The target is a P27 family phage terminase small subunit from a Pirellulaceae bacterium.

Target sequence (residues cited without a prefix): MKHPPPQHLDEQSRAKWSELLPILERRGDVDGGTMDALSCYCSAWSRWTAAEAKVSELGTVVKSPAGFPVANPYVSIAAAAQRQMRQWALELRLTPKSRGRKAESGEESAVSRILRVMDQQEATA

Starting antibody Fv (H: for heavy, L: for light, each numbered sequentially): VH: QVQLVQSGAEVKKPGASVKVSCKASGYDFSSSNINWVRQAPGQGLEWMGWILIRLRATNYAQKVQGRVTMTADTSTSTAYMDLRSLRSDDTAVYYCARLQPEIRGGEVKLMAVWGQGTTVTVSS VL: DIVMTQTPLSLSVTPGQPASISCKSSQSVLFANYMNLLYWYLQKPGQPPQLLIYEASNRASGVPDRFSGSGSGTDFTLKISRVEAEDVGIYYCMQDLRYPKTFGQGTKVEIK

Modelled complex:
């Protein structure tokens, strides 16, 4: 395989890797850094969905050993995983907002273009 | 009343596919998850996976990963389990289930329930 | 995978006598120092399984109080204080802490 999922990923994470890797390949975004970020995203996604399943099954409030209502610990786990997913999704440009930025491949930034023009004017002056 | 009603028995040849349906009634289908569990003749229970309907997320047991697809149709309150590339050792009764009670505010909102089971026989 | 080991695998009981089934997990199923994600099911002959005990010790709705669950971490017990004819079937424990969810081998309870 060209880019197999890391061995530490569970099966659900590996399935998400297989879903998302082609998107990064089409964009030319395959390097060591983006593969590590994809691994982190897939792990967080697996944790998020597993924790959300537990919240659905157990509810957001459970009984402590003393019989008092307390927050289900899976709520916190789901929230943390969701934040990690968002952070890595932005790094990987998987959200509509992060994709709404201009294309970066081969394009000179507006600032860089202005600086180059100014340098050329100074050279002729 | 809360029910899970499954499709009827199936006889298949090796290499074929089977799709078992599980129709829910008496509760809010879209806010729950559905587990699939199978039982080979004379054997114990084996968890196959779940679908978390609200998020359209699935989790499959490694043994069936790559051959199973679990889906849901909220307009008909029906979950589906599609098992492909059938082998003789896939012969089993297949159950859809809510394995645990749904608890809200420390109280049981909805109790566990199992479908009646769907016998799938895979033979040449 | 967490392996769930039940003992005994078969149990023949005189009506009215107590029964006890052990379930041991290969890893702790205790979450957050108090949530034992351990479940007991009864599968009566010709029927789907039905939930008896959730979270180690809570009886499901409609389950008689002669059934009780206890234990924590890796060691769990289902007790039937007085076995009745309707209690015949195969009892399974299941853990739900880690995926895949796993069941014990089953304990067949019969009346002798």
């Amino acid at each position: 395989m060209k880019h197999p999922p890391p061995q530490h990923l569970d099966e659900q994470s590996r399935a998400k890797w297989s879903e998302l890797l082609p998107i990064l390949e089409r964009r030319g975004d395959v390097d060591g850094g983006t593969m590590d970020a994809l691994s982190c995203y897939c792990s967080a996604w697996s944790r998020w969905t597993a924790a959300e399943a537990k919240v659905s099954e157990l509810g957001t409030v459970v009984k402590s050993p003393a019989g008092f209502p307390v927050a289900n610990p899976y709520v916190s786990i789901a929230a943390a995983a969701q934040r990690q997913m968002r952070q890595w999704a932005l790094e990987l440009r998987l959200t509509p907002k992060s994709r709404g930025r201009k294309a970066e491949s081969g394009e000179e930034s507006a600032v860089s273009r202005i600086l180059r023009v100014m340098d050329q004017q100074e050279a002729t002056a | 009343q809360v029910q899970l009603v499954q499709s009827g028995a199936e006889v298949k040849k090796p290499g074929a596919s089977v799709k078992v349906s599980c129709k829910a009634s008496g509760y809010d289908f879209s806010s729950s998850n559905i587990n699939w569990v199978r039982q080979a003749p004379g054997q114990g229970l084996e968890w196959m996976g779940w679908i978390l309907i609200r998020l359209r997320a699935t989790n499959y047991a490694q043994k069936v990963q790559g051959r199973v697809t679990m889906t849901a149709d909220t307009s008909t309150s029906t979950a589906y389990m599609d098992l492909r590339s059938l082998r003789s050792d896939d012969t089993a009764v297949y159950y859809c289930a809510r394995l645990q009670p749904e608890i809200r505010g420390g109280e049981v909102k909805l109790m566990a329930v199992w479908g009646q089971g769907t016998t799938v026989t895979v033979s040449s | 995978d967490i392996v769930m080991t039940q003992t005994p695998l078969s149990l023949s009981v005189t009506p009215g006598q107590p029964a006890s089934i052990s379930c041991k997990s290969s890893q702790s199923v205790l979450f957050a120092n108090y949530m034992n994600l351990l479940y007991w099911y009864l599968q009566k002959p010709g029927q789907p399984p039905q939930l008896l005990i959730y979270e180690a010790s809570n009886r499901a709705s409609g389950v008689p109080d002669r059934f009780s669950g206890s234990g924590s971490g890796t060691d769990f017990t289902l007790k039937i204080s007085r076995v009745e004819a309707e209690d015949v079937g195969i009892y399974y424990c299941m853990q739900d802490l880690r995926y895949p969810k796993t069941f014990g081998q089953g304990t067949k309870v019969e009346i002798k």

All structures and binding outcomes here come from computation, and none has been measured.

Round 1. How do L:p.Phe31Leu and L:p.Lys101Arg affect the binder compared with the starting sequence?

Prediction: It probably matches the start, which remains the parent sequence. In CDR-L1, L:Phe31 rests against target Pro73, Tyr74 and Ile77, and the smaller leucine keeps the first two. In CDR-L3, L:Arg101 forms the same salt bridge to Glu57 as the lysine and stays near the like-charged Lys54. Both changes conserve side-chain character, which may be why they are tolerated.

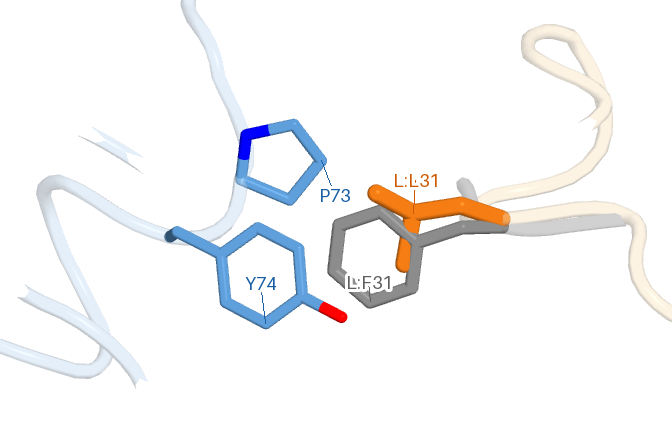
L:p.Phe31Leu beside Pro73 and Tyr74, with the old side chain gray, the new one orange and target residues blue. Only one of the repeated predictions is pictured each time, with dashes for its possible hydrogen bonds; the text goes by what most predictions agree on, which may be fewer bonds.

Round 2. Does pairing L:p.Phe31Leu with L:p.Lys101Tyr impair binding?

Prediction: Yes, severely, and the parent sequence stays. The variant cannot be placed reliably on the target, so its contacts are unknown. It differs from the previous variant only in having tyrosine rather than arginine at L:101. Tyrosine is bulky and cannot form a salt bridge, suggesting that Glu57 needs a positive partner here.

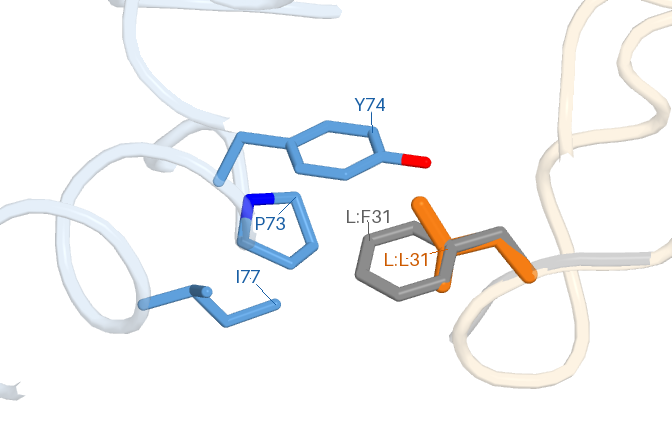
L:p.Phe31Leu overlaid on the parent's pose, with target Pro73, Tyr74 and Ile77.

Round 3. Is H:p.Asn35Ala a neutral change as far as binding goes?

Prediction: No, it is detrimental and is not kept. H:Asn35, in CDR-H1, only grazes Glu57, and the alanine variant has no dependable pose. So faint a contact hardly explains the loss, though the amide may help maintain a polar setting for the target's carboxylate.

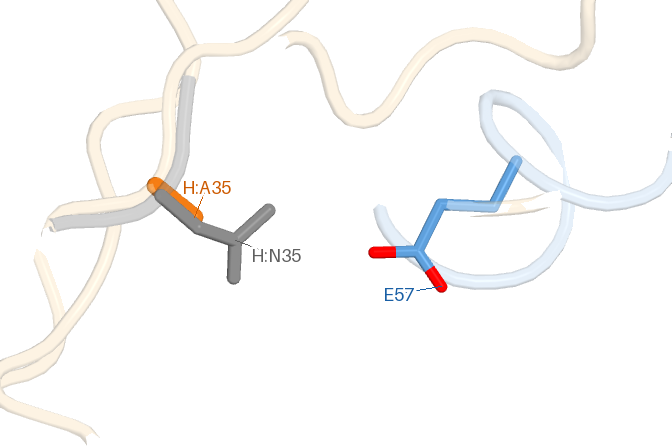
H:p.Asn35Ala overlaid on the parent's pose, with target Glu57.

Round 4. If I introduce H:p.Ile103Arg and H:p.Gly106Ala, does binding go down?

Prediction: No, it goes up, and this variant becomes the parent sequence. In CDR-H3, H:Ile103 merely brushes Glu57, Leu58, Gly59 and Val61. The arginine lies against Leu58 and Gly59, hydrogen-bonds to the Glu57 backbone and makes a backbone-to-backbone bond with Ser56. H:Ala106 sets its methyl group on Val61, which the glycine scarcely reaches. Exposed backbone at the end of a target helix plausibly suits a long hydrogen-bond donor, but either change could account for the gain.

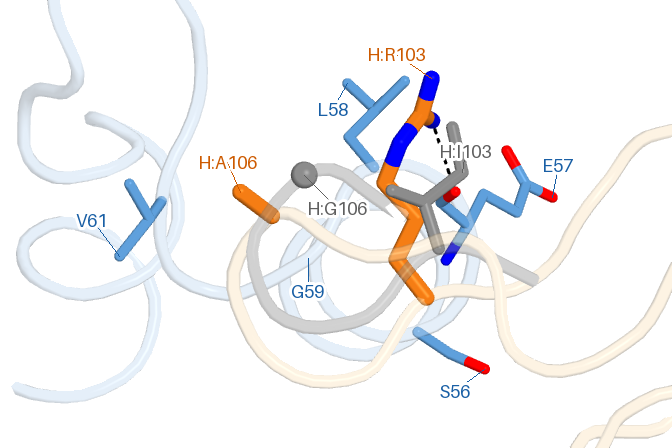
H:p.Ile103Arg and H:p.Gly106Ala with target Ser56, Glu57, Leu58, Gly59 and Val61.

Round 5. True or false: with H:p.Ser31Tyr and H:p.Leu55Gly, the antibody no longer binds as well as the parent sequence?

Prediction: True, it binds far less well, and both changes are dropped. In the parent, H:Ser31 of CDR-H1 skims Ser56, while H:Leu55 of CDR-H2 nestles against Trp48, Glu52 and Val117. No trustworthy pose emerges for the variant. Glycine presumably gives up the leucine's packing, although a large tyrosine might also crowd the interface.

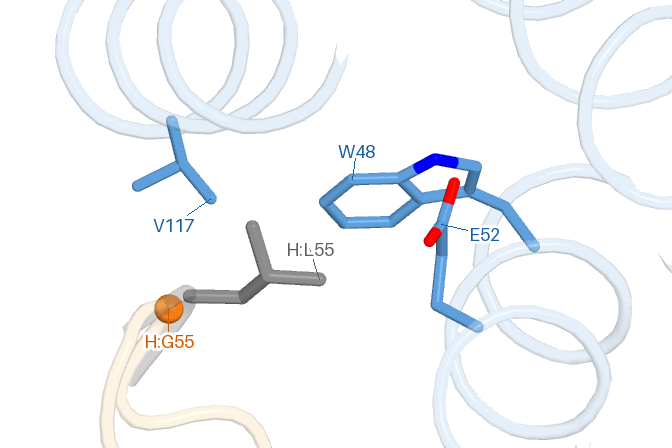
H:p.Leu55Gly with target Trp48, Glu52 and Val117.

Round 6. Is binding preserved, improved or reduced following L:p.Asn33Phe?

Prediction: Preserved, and the parent sequence is unchanged. Asparagine and phenylalanine both make only glancing contact with Pro65. This CDR-L1 position seems too peripheral for an aromatic ring to bury useful surface.

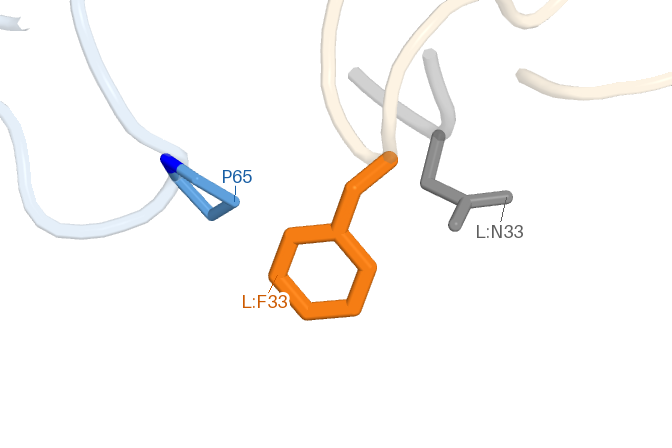
L:p.Asn33Phe with target Pro65.

Round 7. How does a binder carrying H:p.Asn59Tyr compare with the parent sequence?

Prediction: It probably performs about the same, so the change is not adopted. The old and new CDR-H2 residues both lean on Gln12, a contact that apparently accepts an amide or a ring equally well.

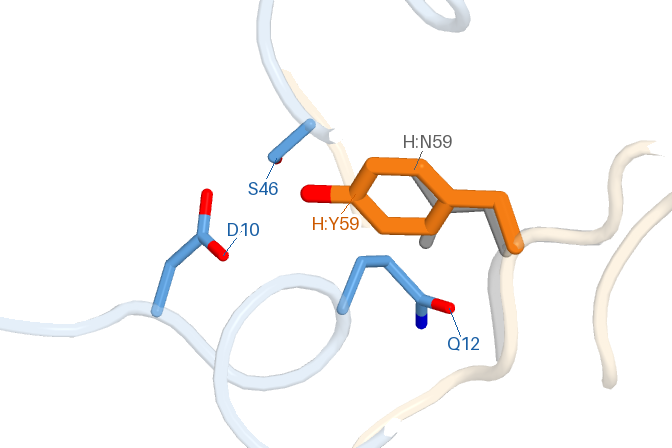
H:p.Asn59Tyr with target Asp10, Gln12 and Ser46.

Round 8. Does H:p.Leu99Pro impair binding to the target?

Prediction: No, it improves binding and joins the parent sequence. H:Leu99 in CDR-H3 has no consistent target contact, whereas proline sits against Glu57. The pose shifts, so that H:Asn35 hydrogen-bonds to Glu57, and H:Asn33 gains packing there and a backbone hydrogen bond to Ser56. Some contacts with Val117, Glu11 and Leu58 are lost. Proline's constrained backbone may shape the loop so that the heavy chain settles more closely around Glu57.

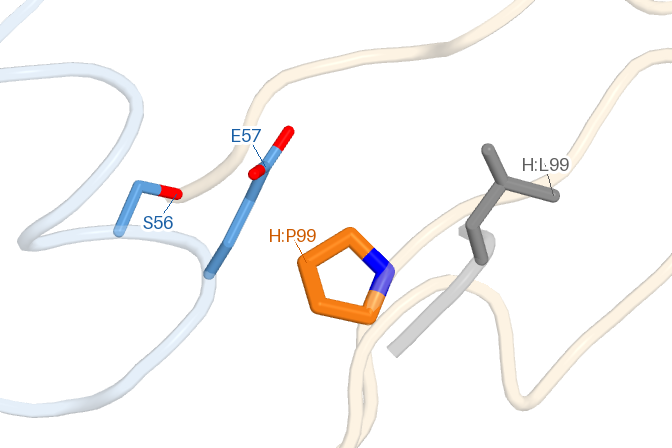
H:p.Leu99Pro with target Ser56 and Glu57.

Round 9. Are H:p.Asn33Asp and L:p.Leu97Asn together neutral for binding?

Prediction: No, they are detrimental, and neither is retained. H:Asn33 hydrogen-bonds to Ser56 and Glu57. Aspartate loses those bonds and puts a negative charge beside Glu57, whose bond to H:Asn35 also disappears. In CDR-L3, L:Asn97 gives up the leucine's faint contacts with Lys54 and Tyr74. Charge repulsion is a likely cause, though the pairing leaves that unproven.

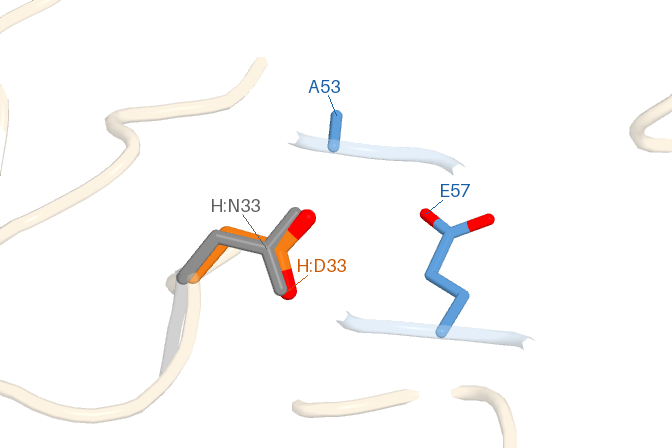
H:p.Asn33Asp with target Ala53 and Glu57.

Round 10. So if I introduce H:p.Leu52Phe, does binding go down?

Prediction: Yes, it drops, and leucine stays. H:Leu52 in CDR-H2 fits against Glu52 and Ala53 on the target helix. Phenylalanine keeps both contacts and reaches Ser56, but the hydrogen bonds from H:Asn33 to Ser56 and from H:Asn35 to Glu57 are lost. The larger ring may wedge these polar partners apart.

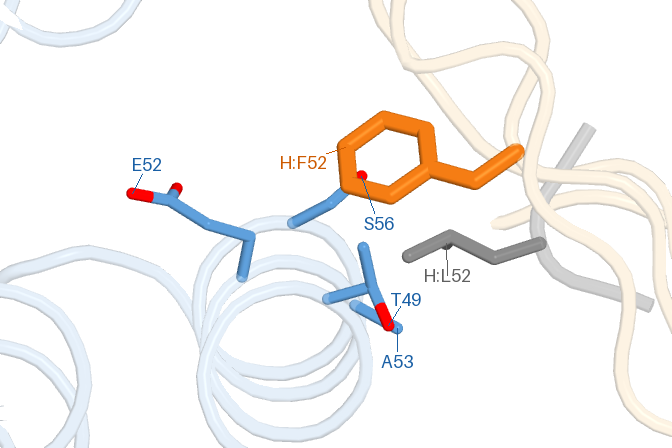
H:p.Leu52Phe with target Thr49, Glu52, Ala53 and Ser56.

Round 11. True or false: L:p.Phe31Tyr with L:p.Tyr99Gln leaves binding weaker than that of the parent sequence?

Prediction: True, the variant binds less well and is set aside. L:Tyr31 covers Pro73 and Tyr74 just as phenylalanine does. In CDR-L3, L:Tyr99 lightly touches Ala50, Ala53 and Lys54, while glutamine brushes only Lys54. The bond between H:Asn35 and Glu57 is lost too. These modest differences do not reveal which change is responsible.

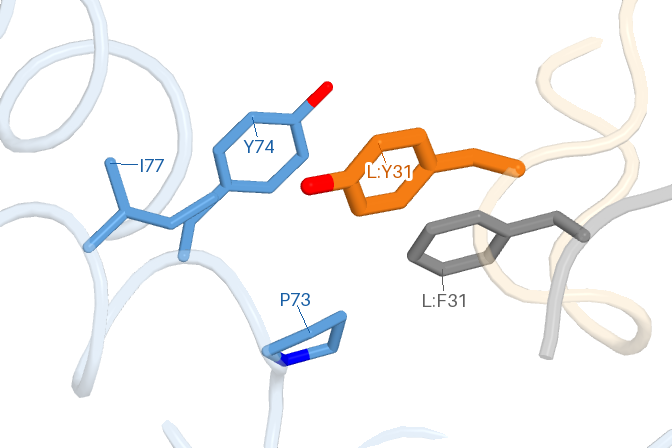
L:p.Phe31Tyr with target Pro73, Tyr74 and Ile77.

Round 12. Is binding preserved, improved or reduced following H:p.Thr58Ile and L:p.Met35Asp?

Prediction: Greatly reduced, so the parent sequence stands. L:Met35 in CDR-L1 lies on the nonpolar Val62 and Pro73, whereas aspartate leaves them and hardly reaches Lys63. In CDR-H2, H:Ile58 lacks the threonine's backbone hydrogen bond to Gln12, and elsewhere H:Asn33 and H:Asn35 lose contacts with Glu57. A short, charged side chain probably suits the hydrophobic patch poorly, but both changes may contribute.

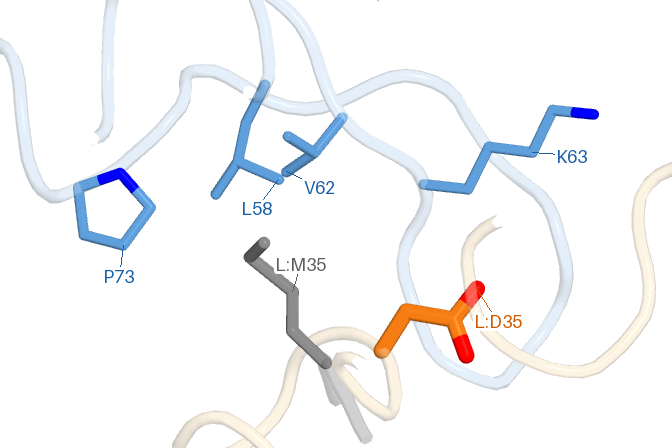
L:p.Met35Asp with target Leu58, Val62, Lys63 and Pro73.

Round 13. How do H:p.Ala106His and L:p.Lys101Arg affect the binder relative to the parent sequence?

Prediction: It probably underperforms the parent, which is retained. Histidine keeps the alanine's contact with Val61. Arginine keeps the salt bridge to Glu57 but comes near the positive Lys54, and H:Asn33 loses its backbone bond to Ser56. Because this arginine is tolerated in round 1, histidine's bulk is a reasonable suspect, although the surrounding sequence and pose now differ.

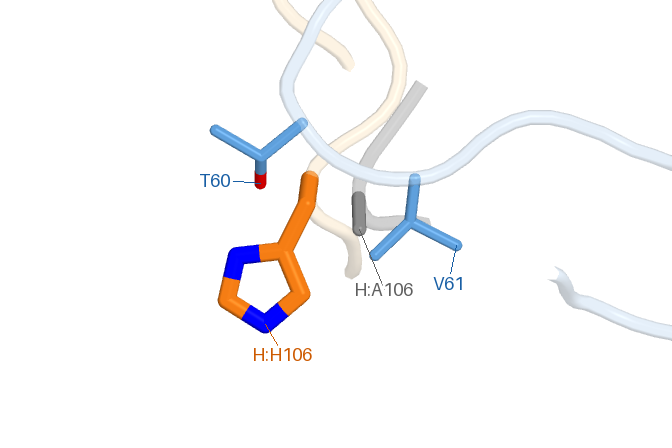
H:p.Ala106His with target Thr60 and Val61.

Round 14. Does combining H:p.Trp50Phe with L:p.Leu37Gln impair binding?

Prediction: Yes, binding is impaired, and the pair is discarded. H:Trp50 in CDR-H2 spans Thr49, Ala50 and Ala53, while phenylalanine covers only Ala53. In CDR-L1, L:Leu37 presses on Leu58, but glutamine just skims it and Lys54. Hydrogen bonds to Ser56, Glu57 and the Ala71 backbone vanish elsewhere. Looser packing along the helix at either site could explain the decline.

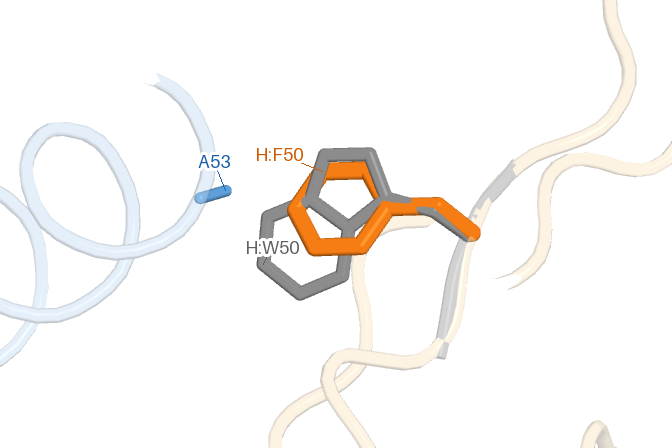
H:p.Trp50Phe with target Ala53.

Round 15. Is H:p.Trp50Phe together with L:p.Asp96Trp neutral as far as binding goes?

Prediction: No, it is strongly detrimental, and neither change carries forward. H:Phe50 holds Thr49 and Ala53 but loses Ala50. In CDR-L3, L:Trp96 keeps a backbone hydrogen bond to Lys54 and spreads over Lys54, Glu57 and Leu58, yet forfeits the aspartate's salt bridge to Lys54. The salt bridge from H:Arg54 to Glu52 also breaks. The added bulk apparently cannot make up for lost charge pairing, though neither change is tested alone.

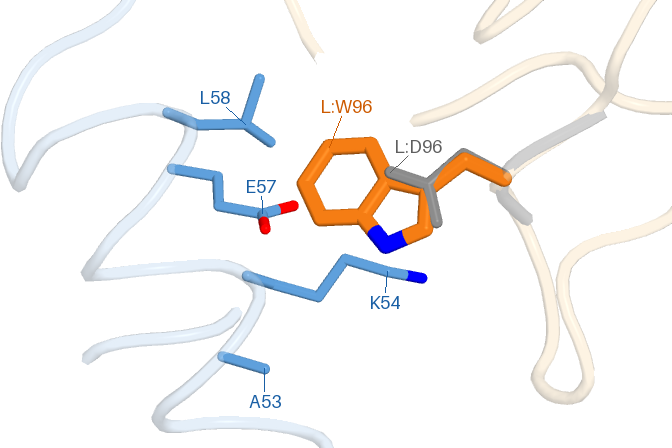
L:p.Asp96Trp with target Ala53, Lys54, Glu57 and Leu58.

Round 16. If I introduce H:p.Met111Ser and L:p.Leu37His, does binding go down?

Prediction: No, it rises, and both changes enter the parent sequence. Where L:Leu37 contacts Leu58, histidine lies against Lys54 and Tyr74 and hydrogen-bonds to Tyr74. Neither residue at H:111 in CDR-H3 engages the target consistently. Elsewhere, H:Asn33 gains a bond to Ser56 and H:Pro101 meets Glu57, while some CDR-H3 contacts lapse, including H:Ala106 on Val61. A ring that both packs and hydrogen-bonds plausibly suits this partly polar site, but serine may help indirectly by reshaping its loop.

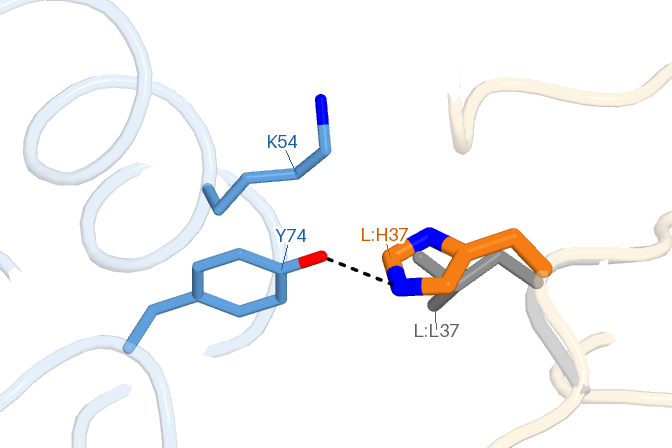
L:p.Leu37His with target Lys54 and Tyr74.

Round 17. True or false: with H:p.Asn33Leu and H:p.Leu110Val, the antibody no longer binds as well as the parent sequence?

Prediction: False, it binds about as well, and the parent sequence is kept. H:Leu33 trades the asparagine's hydrogen bonds to Ser56 and Glu57 for packing against Ala53 and Ser56. In CDR-H3, H:Val110 touches Leu58 as the leucine does. The H:Asn33 bonds thus seem replaceable, which fits the idea that charge is the trouble in round 9.

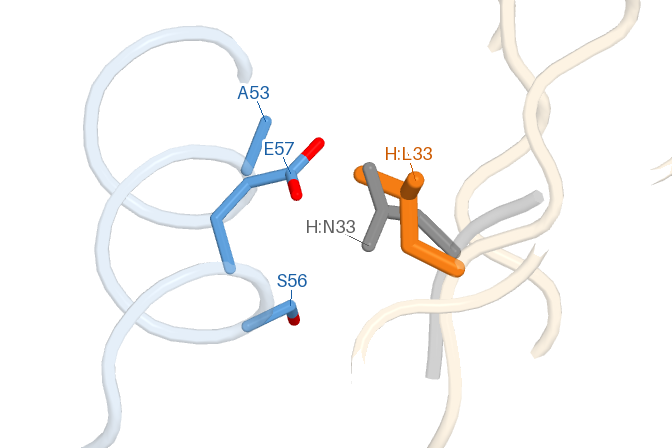
H:p.Asn33Leu with target Ala53, Ser56 and Glu57.

The best design overall comes from round 16 and carries H:p.Leu99Pro, H:p.Ile103Arg, H:p.Gly106Ala, H:p.Met111Ser and L:p.Leu37His. It is predicted to bind far better than the start, with a confidently modelled interface.

Final sequence: VH: QVQLVQSGAEVKKPGASVKVSCKASGYDFSSSNINWVRQAPGQGLEWMGWILIRLRATNYAQKVQGRVTMTADTSTSTAYMDLRSLRSDDTAVYYCARPQPERRGAEVKLSAVWGQGTTVTVSS VL: DIVMTQTPLSLSVTPGQPASISCKSSQSVLFANYMNHLYWYLQKPGQPPQLLIYEASNRASGVPDRFSGSGSGTDFTLKISRVEAEDVGIYYCMQDLRYPKTFGQGTKVEIK

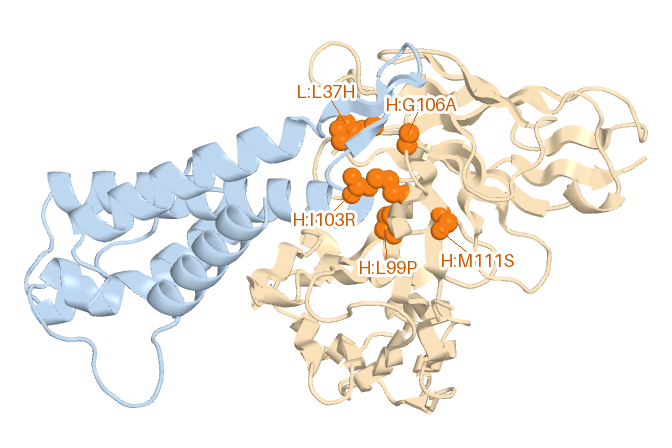
The whole final complex, with the target pale blue, the binder pale orange and side chains that differ from the start as orange spheres.

The predictions favor a binder that grips the target helix from Trp48 to Leu58 and surrounds Glu57. That glutamate is best served by a positive side chain at L:101, a hydrogen-bonding amide at H:35 and proline at H:99, with an uncharged asparagine or leucine at H:33. Along the helix, the favored design keeps a broad tryptophan at H:50 and leucines at H:52 and H:55, while L:Asp96 faces Lys54. Nonpolar side chains at L:31 and L:35 cover the patch around Val62 and Pro73. Arginine at H:103, which ends up hydrogen-bonded to Thr60, and histidine at L:37, beside Tyr74, each belong to a favorable pair of changes.

The predictions argue against tyrosine at L:101, alanine at H:35 and a larger ring at H:52. With less certainty, because these changes come in pairs, they also disfavor acidic residues at H:33 or L:35, smaller side chains at H:50 or H:55, and extra bulk at L:96 or H:106. Aromatic rings at the peripheral L:33 and H:59 bring no expected gain.